Side-chain swaps in a nanobody against an Elsinoe Fido domain-containing protein

Target, the Fido domain-containing protein from Elsinoe: MATIRSTHFLTAANVQTLHRLIMGMEIPLSQPSMLSSACESPANLQHYTGETNKFQIASHLAEKVARNHPFQDGNKRTSLLAADVFLRLNGAHLSVGGSQAIDELANAQVNVVTGRWTGEELGKYYQKIGTH

Starting nanobody, numbered sequentially along the chain: QVQLVESGGGLVQAGGSLRLSCAASGLAFSIYSMGWFRQAPGKEREFVAAISVFDSTDYADSVKGRFTISRDNSKNTQYLQMNSLKPEDTAVYYCAARNRATTSRGNDYDYWGQGTQVTVSS

Here is the predicted structure of the unmutated complex.
């Protein structure tokens, strides 16, 4: 369940921390402004469109991190973790149980990046597999 | 390598029922929309039913109310339950998968099965 009045958004520093945890080491940002842009975009989406569905906001974050490619490596894994952490901060989570579910999430991400799915469809998929 | 395999076809009397299955390997049905098509001898392949990634369904008018499409993502399988069968339902039935979240009535599916024969006798 989303909070009544506010959404908790991830900062660029938050996402850098998640990336470091995934990679097991500090890997420098290749494009710091691309990470900042990706992290600001979910709040901008909510502000300009009125979007309140946390799964749509989460998928938007995941899409922007993956497409903006702010790190030299690990962008896809970081984008998925960031979406799940965003959801957990906001009272939900993705139900990821095992390697098959992780592969399905990764393939859904590829579908968005390649234009086979829209970002809205990714958000609907997150909602289908998510727990509130 | 992606493979779709249909089963459950056969000979049945008019008014009877059959359930077709389509099992997939090399892809996960959970992120594909799925469809059933059929082709009678000398006719063009026609749309029967489809189910989206989000479980929205679409049916051809000729089968609506008699056929039900469903899926079980845990078994990587989709089904077509066919009730109140008529001789005009006689055809080869094809399973199809589309790498889009939405369904289509057209032939723009990415993967197709080999087909299974359904014969409905008078």
């Amino acid at each position: 369940m989303a909070t009544i009045r506010s959404t908790h958004f991830l900062t660029a520093a938050n996402v850098q921390t998640l990336h470091r945890l995934i990679m097991g080491m500090e890997i420098p940002l290749s494009q710091p402004s691309m990470l900042s842009s990706a992290c600001e975009s979910p709040a901008n989406l909510q502000h300009y469109t009125g979007e309140t569905n946390k799964f749509q906001i989460a998928s938007h974050l995941a899409e922007k991190v993956a497409r903006n490619h702010p790190f030299q490596d690990g962008n896809k894994r970081t984008s998925l973790l960031a979406a799940d952490v965003f959801l957990r901060l906001n009272g939900a989570h993705l139900s990821v149980g095992g390697s098959q579910a992780i592969d399905e999430l990764a393939n859904a991400q590829v579908n968005v990046v390649t234009g086979r799915w829209t970002g809205e469809e990714l958000g609907k998929y997150y909602q289908k597999i998510g727990t509130h | 390598q992606v493979q779709l395999v249909e089963s459950g076809g056969g000979l049945v009397q008019a008014g009877g029922s059959l359930r077709l299955s389509c099992a997939a390997s090399g892809l996960a049905f959970s992120i594909y929309s799925m469809g059933w098509f059929r082709q009678a001898p000398g006719k063009e392949r026609e749309f029967v039913a489809a189910i989206s990634v989000f479980d929205s369904t679409d049916y051809a008018d000729s089968v609506k109310g008699r056929f039900t499409i469903s899926r079980d993502n845990s078994k990587n399988t989709q089904y077509l339950q066919m009730n109140s069968l008529k001789p005009e339902d006689t055809a080869v039935y094809y399973c199809a998968a589309r790498n889009r979240a939405t369904t289509s009535r057209g032939n723009d599916y990415d993967y197709w099965g080999q087909g299974t024969q359904v014969t409905v006798s008078s």

Every structure and binding outcome here came from prediction, and nothing was measured.

The first variant combined Val53Ile and Asp55Asn in CDR2. Val53 had rested against target Trp117 and made a backbone hydrogen bond to target Lys128, with which Asp55 formed a salt bridge. The predicted grip on the target loosened sharply. Ile53 kept both contacts, while Asn55 found no steady partner. The lost salt bridge or the bulkier isoleucine may have contributed, but their effects could not be separated.

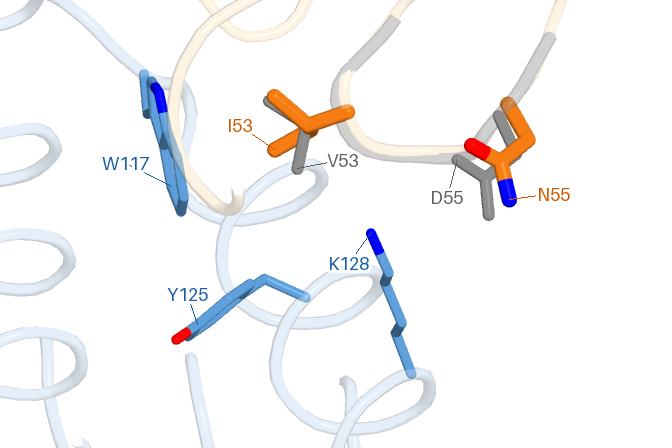
Val53Ile and Asp55Asn, with old side chains in gray, new ones in orange, and target Trp117, Tyr125 and Lys128 in blue. Only one of the repeated predictions is pictured each time, with dashes for its possible hydrogen bonds; the text goes by what most predictions agree on, which may be fewer bonds.

Asn99Gln lengthened a CDR3 residue that had hydrogen-bonded to target Asn111 and leaned on target Arg116. This variant was predicted to bind better and became the parent sequence. Gln99 hydrogen-bonded to target Arg116 and, through its backbone, to target Trp117, while binder Arg100 gained a bond to the backbone of target Gly115. These bonds apparently outweighed a lost salt bridge between binder Asp110 and target Arg116.

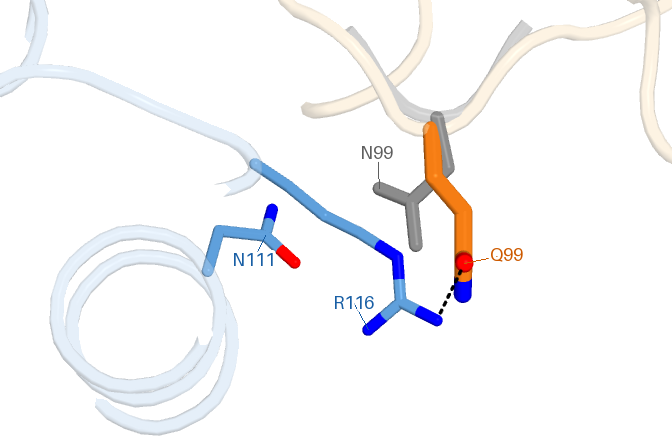
Asn99Gln beside target Asn111 and Arg116.

Ile31Thr altered a CDR1 residue nestled against target Asn107, Trp117 and Tyr125. The swap had essentially no effect on predicted binding and was not kept. Thr31 still touched both rings, met target Glu104 and hydrogen-bonded to target Asn107. The new bond may have made up for the smaller nonpolar surface.

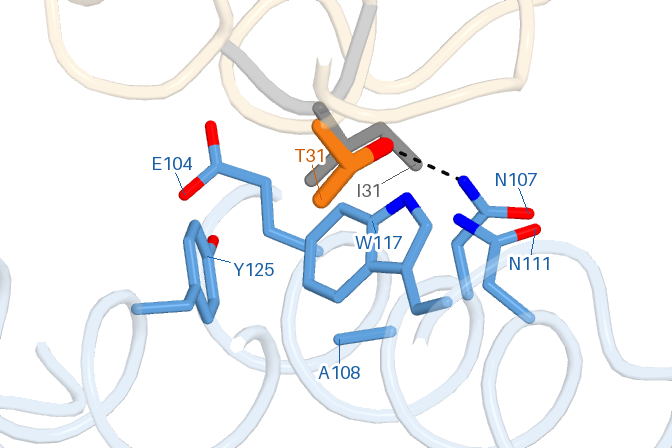
Ile31Thr among target Glu104, Asn107, Trp117 and Tyr125.

Ser30Tyr replaced a CDR1 serine that had hydrogen-bonded to target Glu104. The modelled grip weakened greatly, and the nanobody could no longer be placed reliably on the target. The ring probably needed more room than this spot beside the target helix offered.

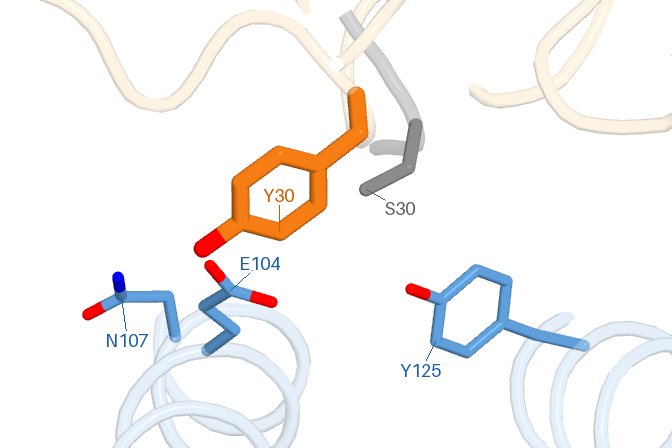
Ser30Tyr with target Glu104, Asn107 and Tyr125.

Ser30Tyr was then paired with Ala101Val, changing both the serine bonded to target Glu104 and a CDR3 alanine lying against target Trp117 and Glu121. The variant was predicted to bind far worse, and no dependable arrangement emerged. The tyrosine alone had been enough for such a loss, so little could be learned about valine.

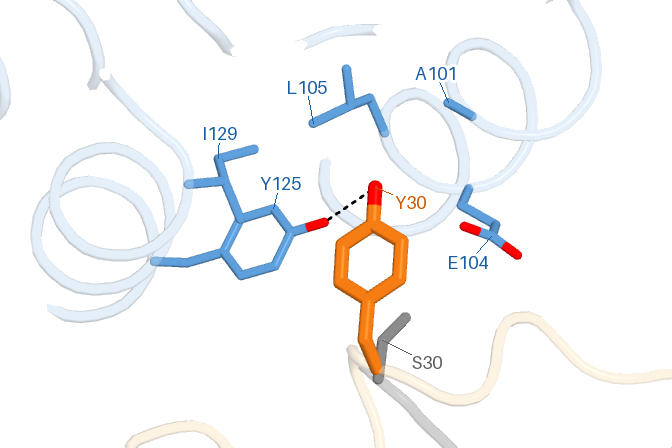
Ser30Tyr from the paired swap, near target Glu104, Leu105, Tyr125 and Ile129.

Ser30Gly removed the side chain from the same partner of target Glu104. The swap was computed to be favorable and entered the parent sequence. Gly30 bonded to Glu104 through its backbone, and binder Ala28, Val53 and framework Asn73 gained contacts with target Asn107, Tyr125 and Gln100, respectively. Glycine's small size and flexibility likely let the loop settle closer to the helix.

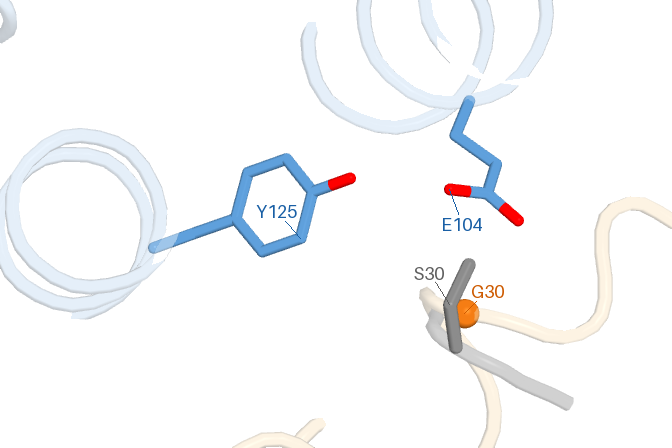
Ser30Gly beside target Glu104 and Tyr125.

Ala101Phe enlarged the CDR3 alanine that sat against target Trp117 and Glu121. The predicted grip loosened. Phe101 kept those neighbors and reached target Lys124, but binder Phe54 traded target Glu121 and Tyr125 for Lys128, and binder Val53 also lost Tyr125. The added ring seemed to crowd CDR2 out of its place.

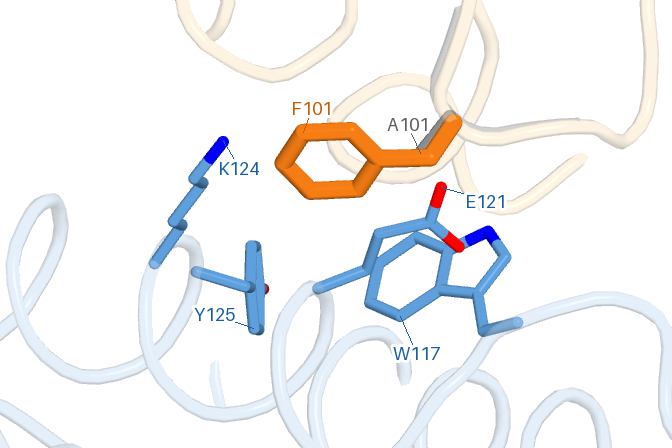
Ala101Phe with target Trp117, Glu121, Lys124 and Tyr125.

Gly30Trp and Thr102Asn came together. Gly30 had made the backbone bond to target Glu104, whereas Thr102 in CDR3 only grazed target Glu121. The variant was predicted to bind much worse and gave no trustworthy model of the complex. Bulk at position 30 was the likelier cause, given the tyrosine result, although neither swap was isolated.

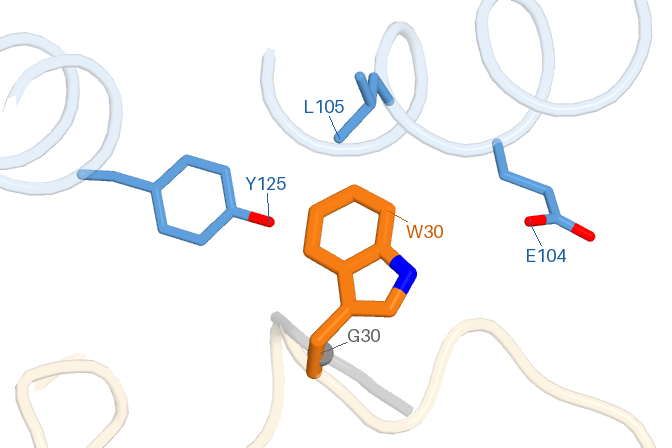
Gly30Trp near target Glu104, Leu105 and Tyr125.

Thr102Glu put an acid where threonine had brushed target Glu121. The computed effect was negligible, and the parent sequence stayed as it was. Glu102 formed a salt bridge with target Lys124 but also sat near the negative charge of Glu121, so attraction and repulsion may have cancelled.

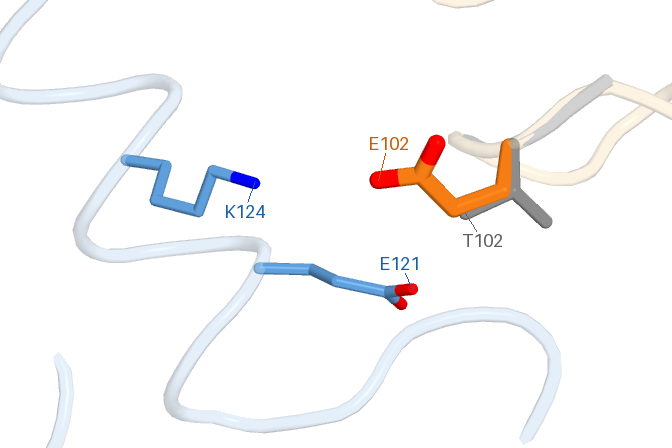
Thr102Glu with target Glu121 and Lys124.

Asp55Gly removed the CDR2 carboxylate paired with target Lys128. The modelled grip neither tightened nor loosened appreciably, and Asp55 was retained. Gly55 had no lasting contact with the target. The salt bridge was evidently dispensable here, perhaps because water competed for both charges.

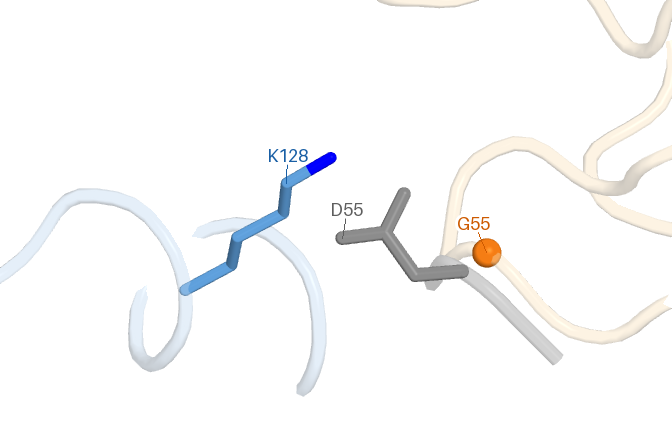
Asp55Gly beside target Lys128.

Gln99Asn and Ala101Ser were combined in CDR3. In the current parent sequence, Gln99 bonded to target Asn111 and touched Arg116, while Ala101 met target Trp117 and Glu121. The variant was predicted to bind about as well and was not carried forward. Asn99 kept both partners and added a backbone bond to Arg116, and Ser101 stayed against Trp117 while hydrogen-bonding to Glu121. A small polar residue appeared to fit at 101, though the two swaps could have offset each other.

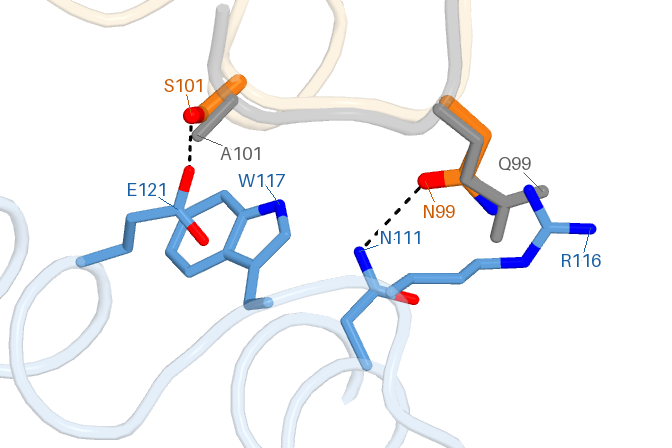
Gln99Asn and Ala101Ser with target Asn111, Arg116, Trp117 and Glu121.

Arg100Glu reversed the charge of a CDR3 residue that had lain along target Arg116 and hydrogen-bonded to its backbone. The prediction was unfavorable. Glu100 made a salt bridge with Arg116 but lost the backbone bond, and binder Val53 and Asn73 let go of target Tyr125 and Gln100, respectively. Holding the target loop by its backbone may have mattered more than complementing its charge.

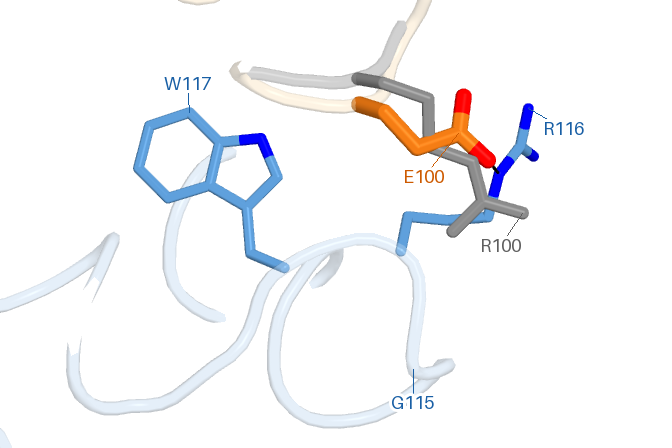
Arg100Glu beside target Gly115, Arg116 and Trp117.

Ile31Lys introduced a charge where isoleucine now touched target Glu104, Asn107, Trp117 and Tyr125. The predicted grip slackened severely, leaving no reliable placement from which to read contacts. Despite the nearby glutamate, this partly aromatic site probably could not house a long, charged side chain.

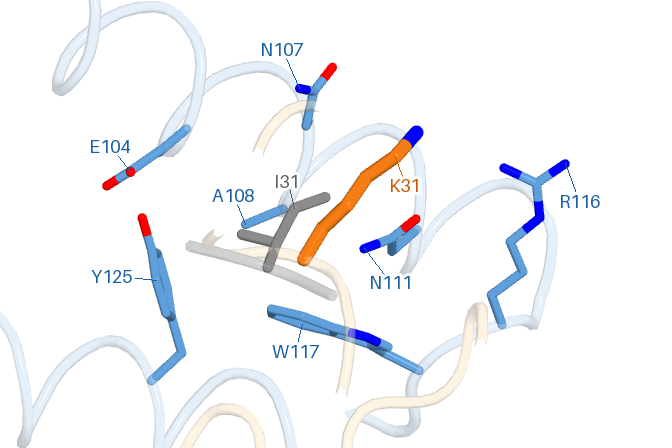
Ile31Lys among target Glu104, Asn107, Trp117 and Tyr125.

Asp55Trp exchanged the salt-bridge partner of target Lys128 for a large ring. The variant was expected to bind worse. Trp55 lay against Lys128, and the backbone bond from binder Val53 to that lysine disappeared. Since glycine had been tolerated, disruption by bulk was a better explanation than the missing charge.

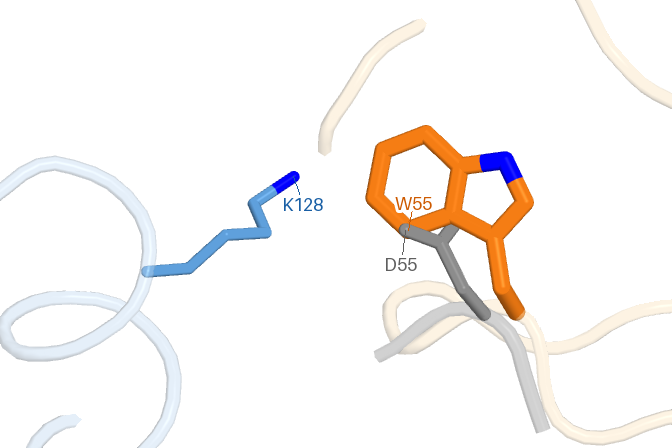
Asp55Trp beside target Lys128.

Ile31Thr was tried with Asp110Val. Ile31 had touched target Glu104, Asn107, Trp117 and Tyr125, while Asp110 in CDR3 no longer had a steady partner. The pair was computed to be favorable, and both swaps joined the parent sequence. Thr31 hydrogen-bonded to Asn107 and kept the other three contacts, Val110 made no steady contact, and binder Gln99 lost its bond to target Asn111. The contacts did not explain the gain. Threonine alone had been neutral in an earlier parent sequence, so neither swap could take sole credit.

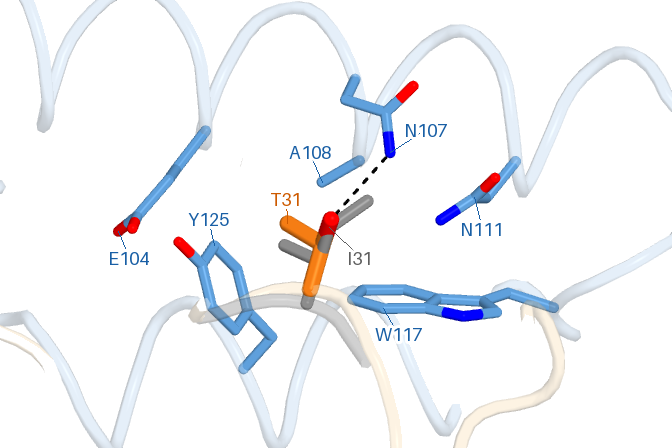
Ile31Thr from the paired swap, with target Glu104, Asn107, Trp117 and Tyr125.

Thr31Leu replaced the threonine that bonded to target Asn107 and rested on target Glu104, Trp117 and Tyr125. The modelled grip loosened greatly. Leu31 touched all four, plus target Ala108, but lacked the hydrogen bond. Binder Ala28 lost target Asn107, and framework Asn73 and Asn76 lost their bonds to target Gln100. Because the equally nonpolar isoleucine had fitted, shape was the likely problem: leucine branches farther from the backbone and may have pushed this edge of the nanobody away.

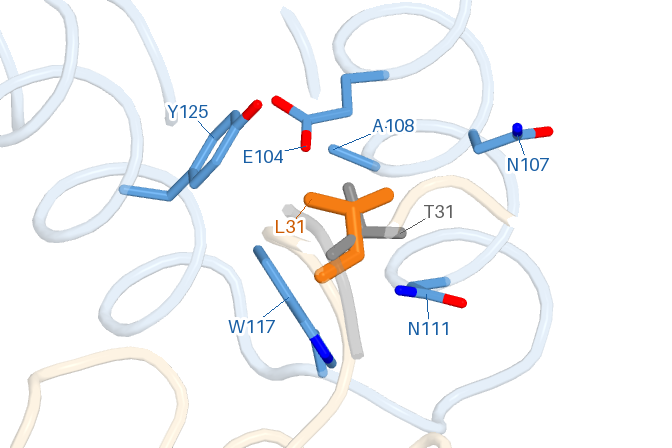
Thr31Leu among target Glu104, Asn107, Ala108, Trp117 and Tyr125.

The best design overall carried Ser30Gly, Ile31Thr, Asn99Gln and Asp110Val. It was predicted to bind far better than the starting nanobody, with a confidently modelled interface.

Final sequence: QVQLVESGGGLVQAGGSLRLSCAASGLAFGTYSMGWFRQAPGKEREFVAAISVFDSTDYADSVKGRFTISRDNSKNTQYLQMNSLKPEDTAVYYCAARQRATTSRGNDYVYWGQGTQVTVSS

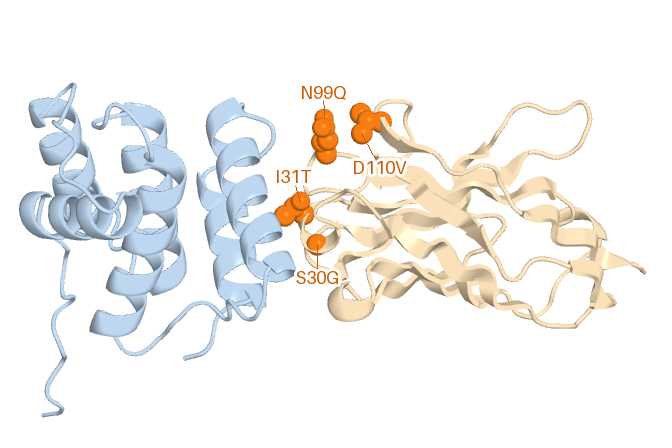
The whole final complex, with the target in pale blue, the binder in pale orange and side chains that differ from the start as orange spheres.

The predictions favored a compact CDR1 against the target helix bearing Glu104 and Asn107. That meant glycine at binder position 30 and, at 31, a side chain branched close to the backbone, threonine or isoleucine, resting on target Trp117 and Tyr125. In CDR2, nonpolar Val53 and Phe54 covered the same aromatic patch, while framework Asn73 and Asn76 bonded to target Gln100. In CDR3, the models favored an amide at 99, with glutamine ahead when compared alone, arginine over glutamate at 100, and a small residue at 101. Valine at 110 belonged to the best combination but had no clear role.

The predictions argued against large rings at binder positions 30, 55 and 101, lysine or leucine at 31, and Ile53 combined with Asn55. New salt bridges brought no predicted gain, and the models responded better to a close fit and hydrogen bonds involving the backbone.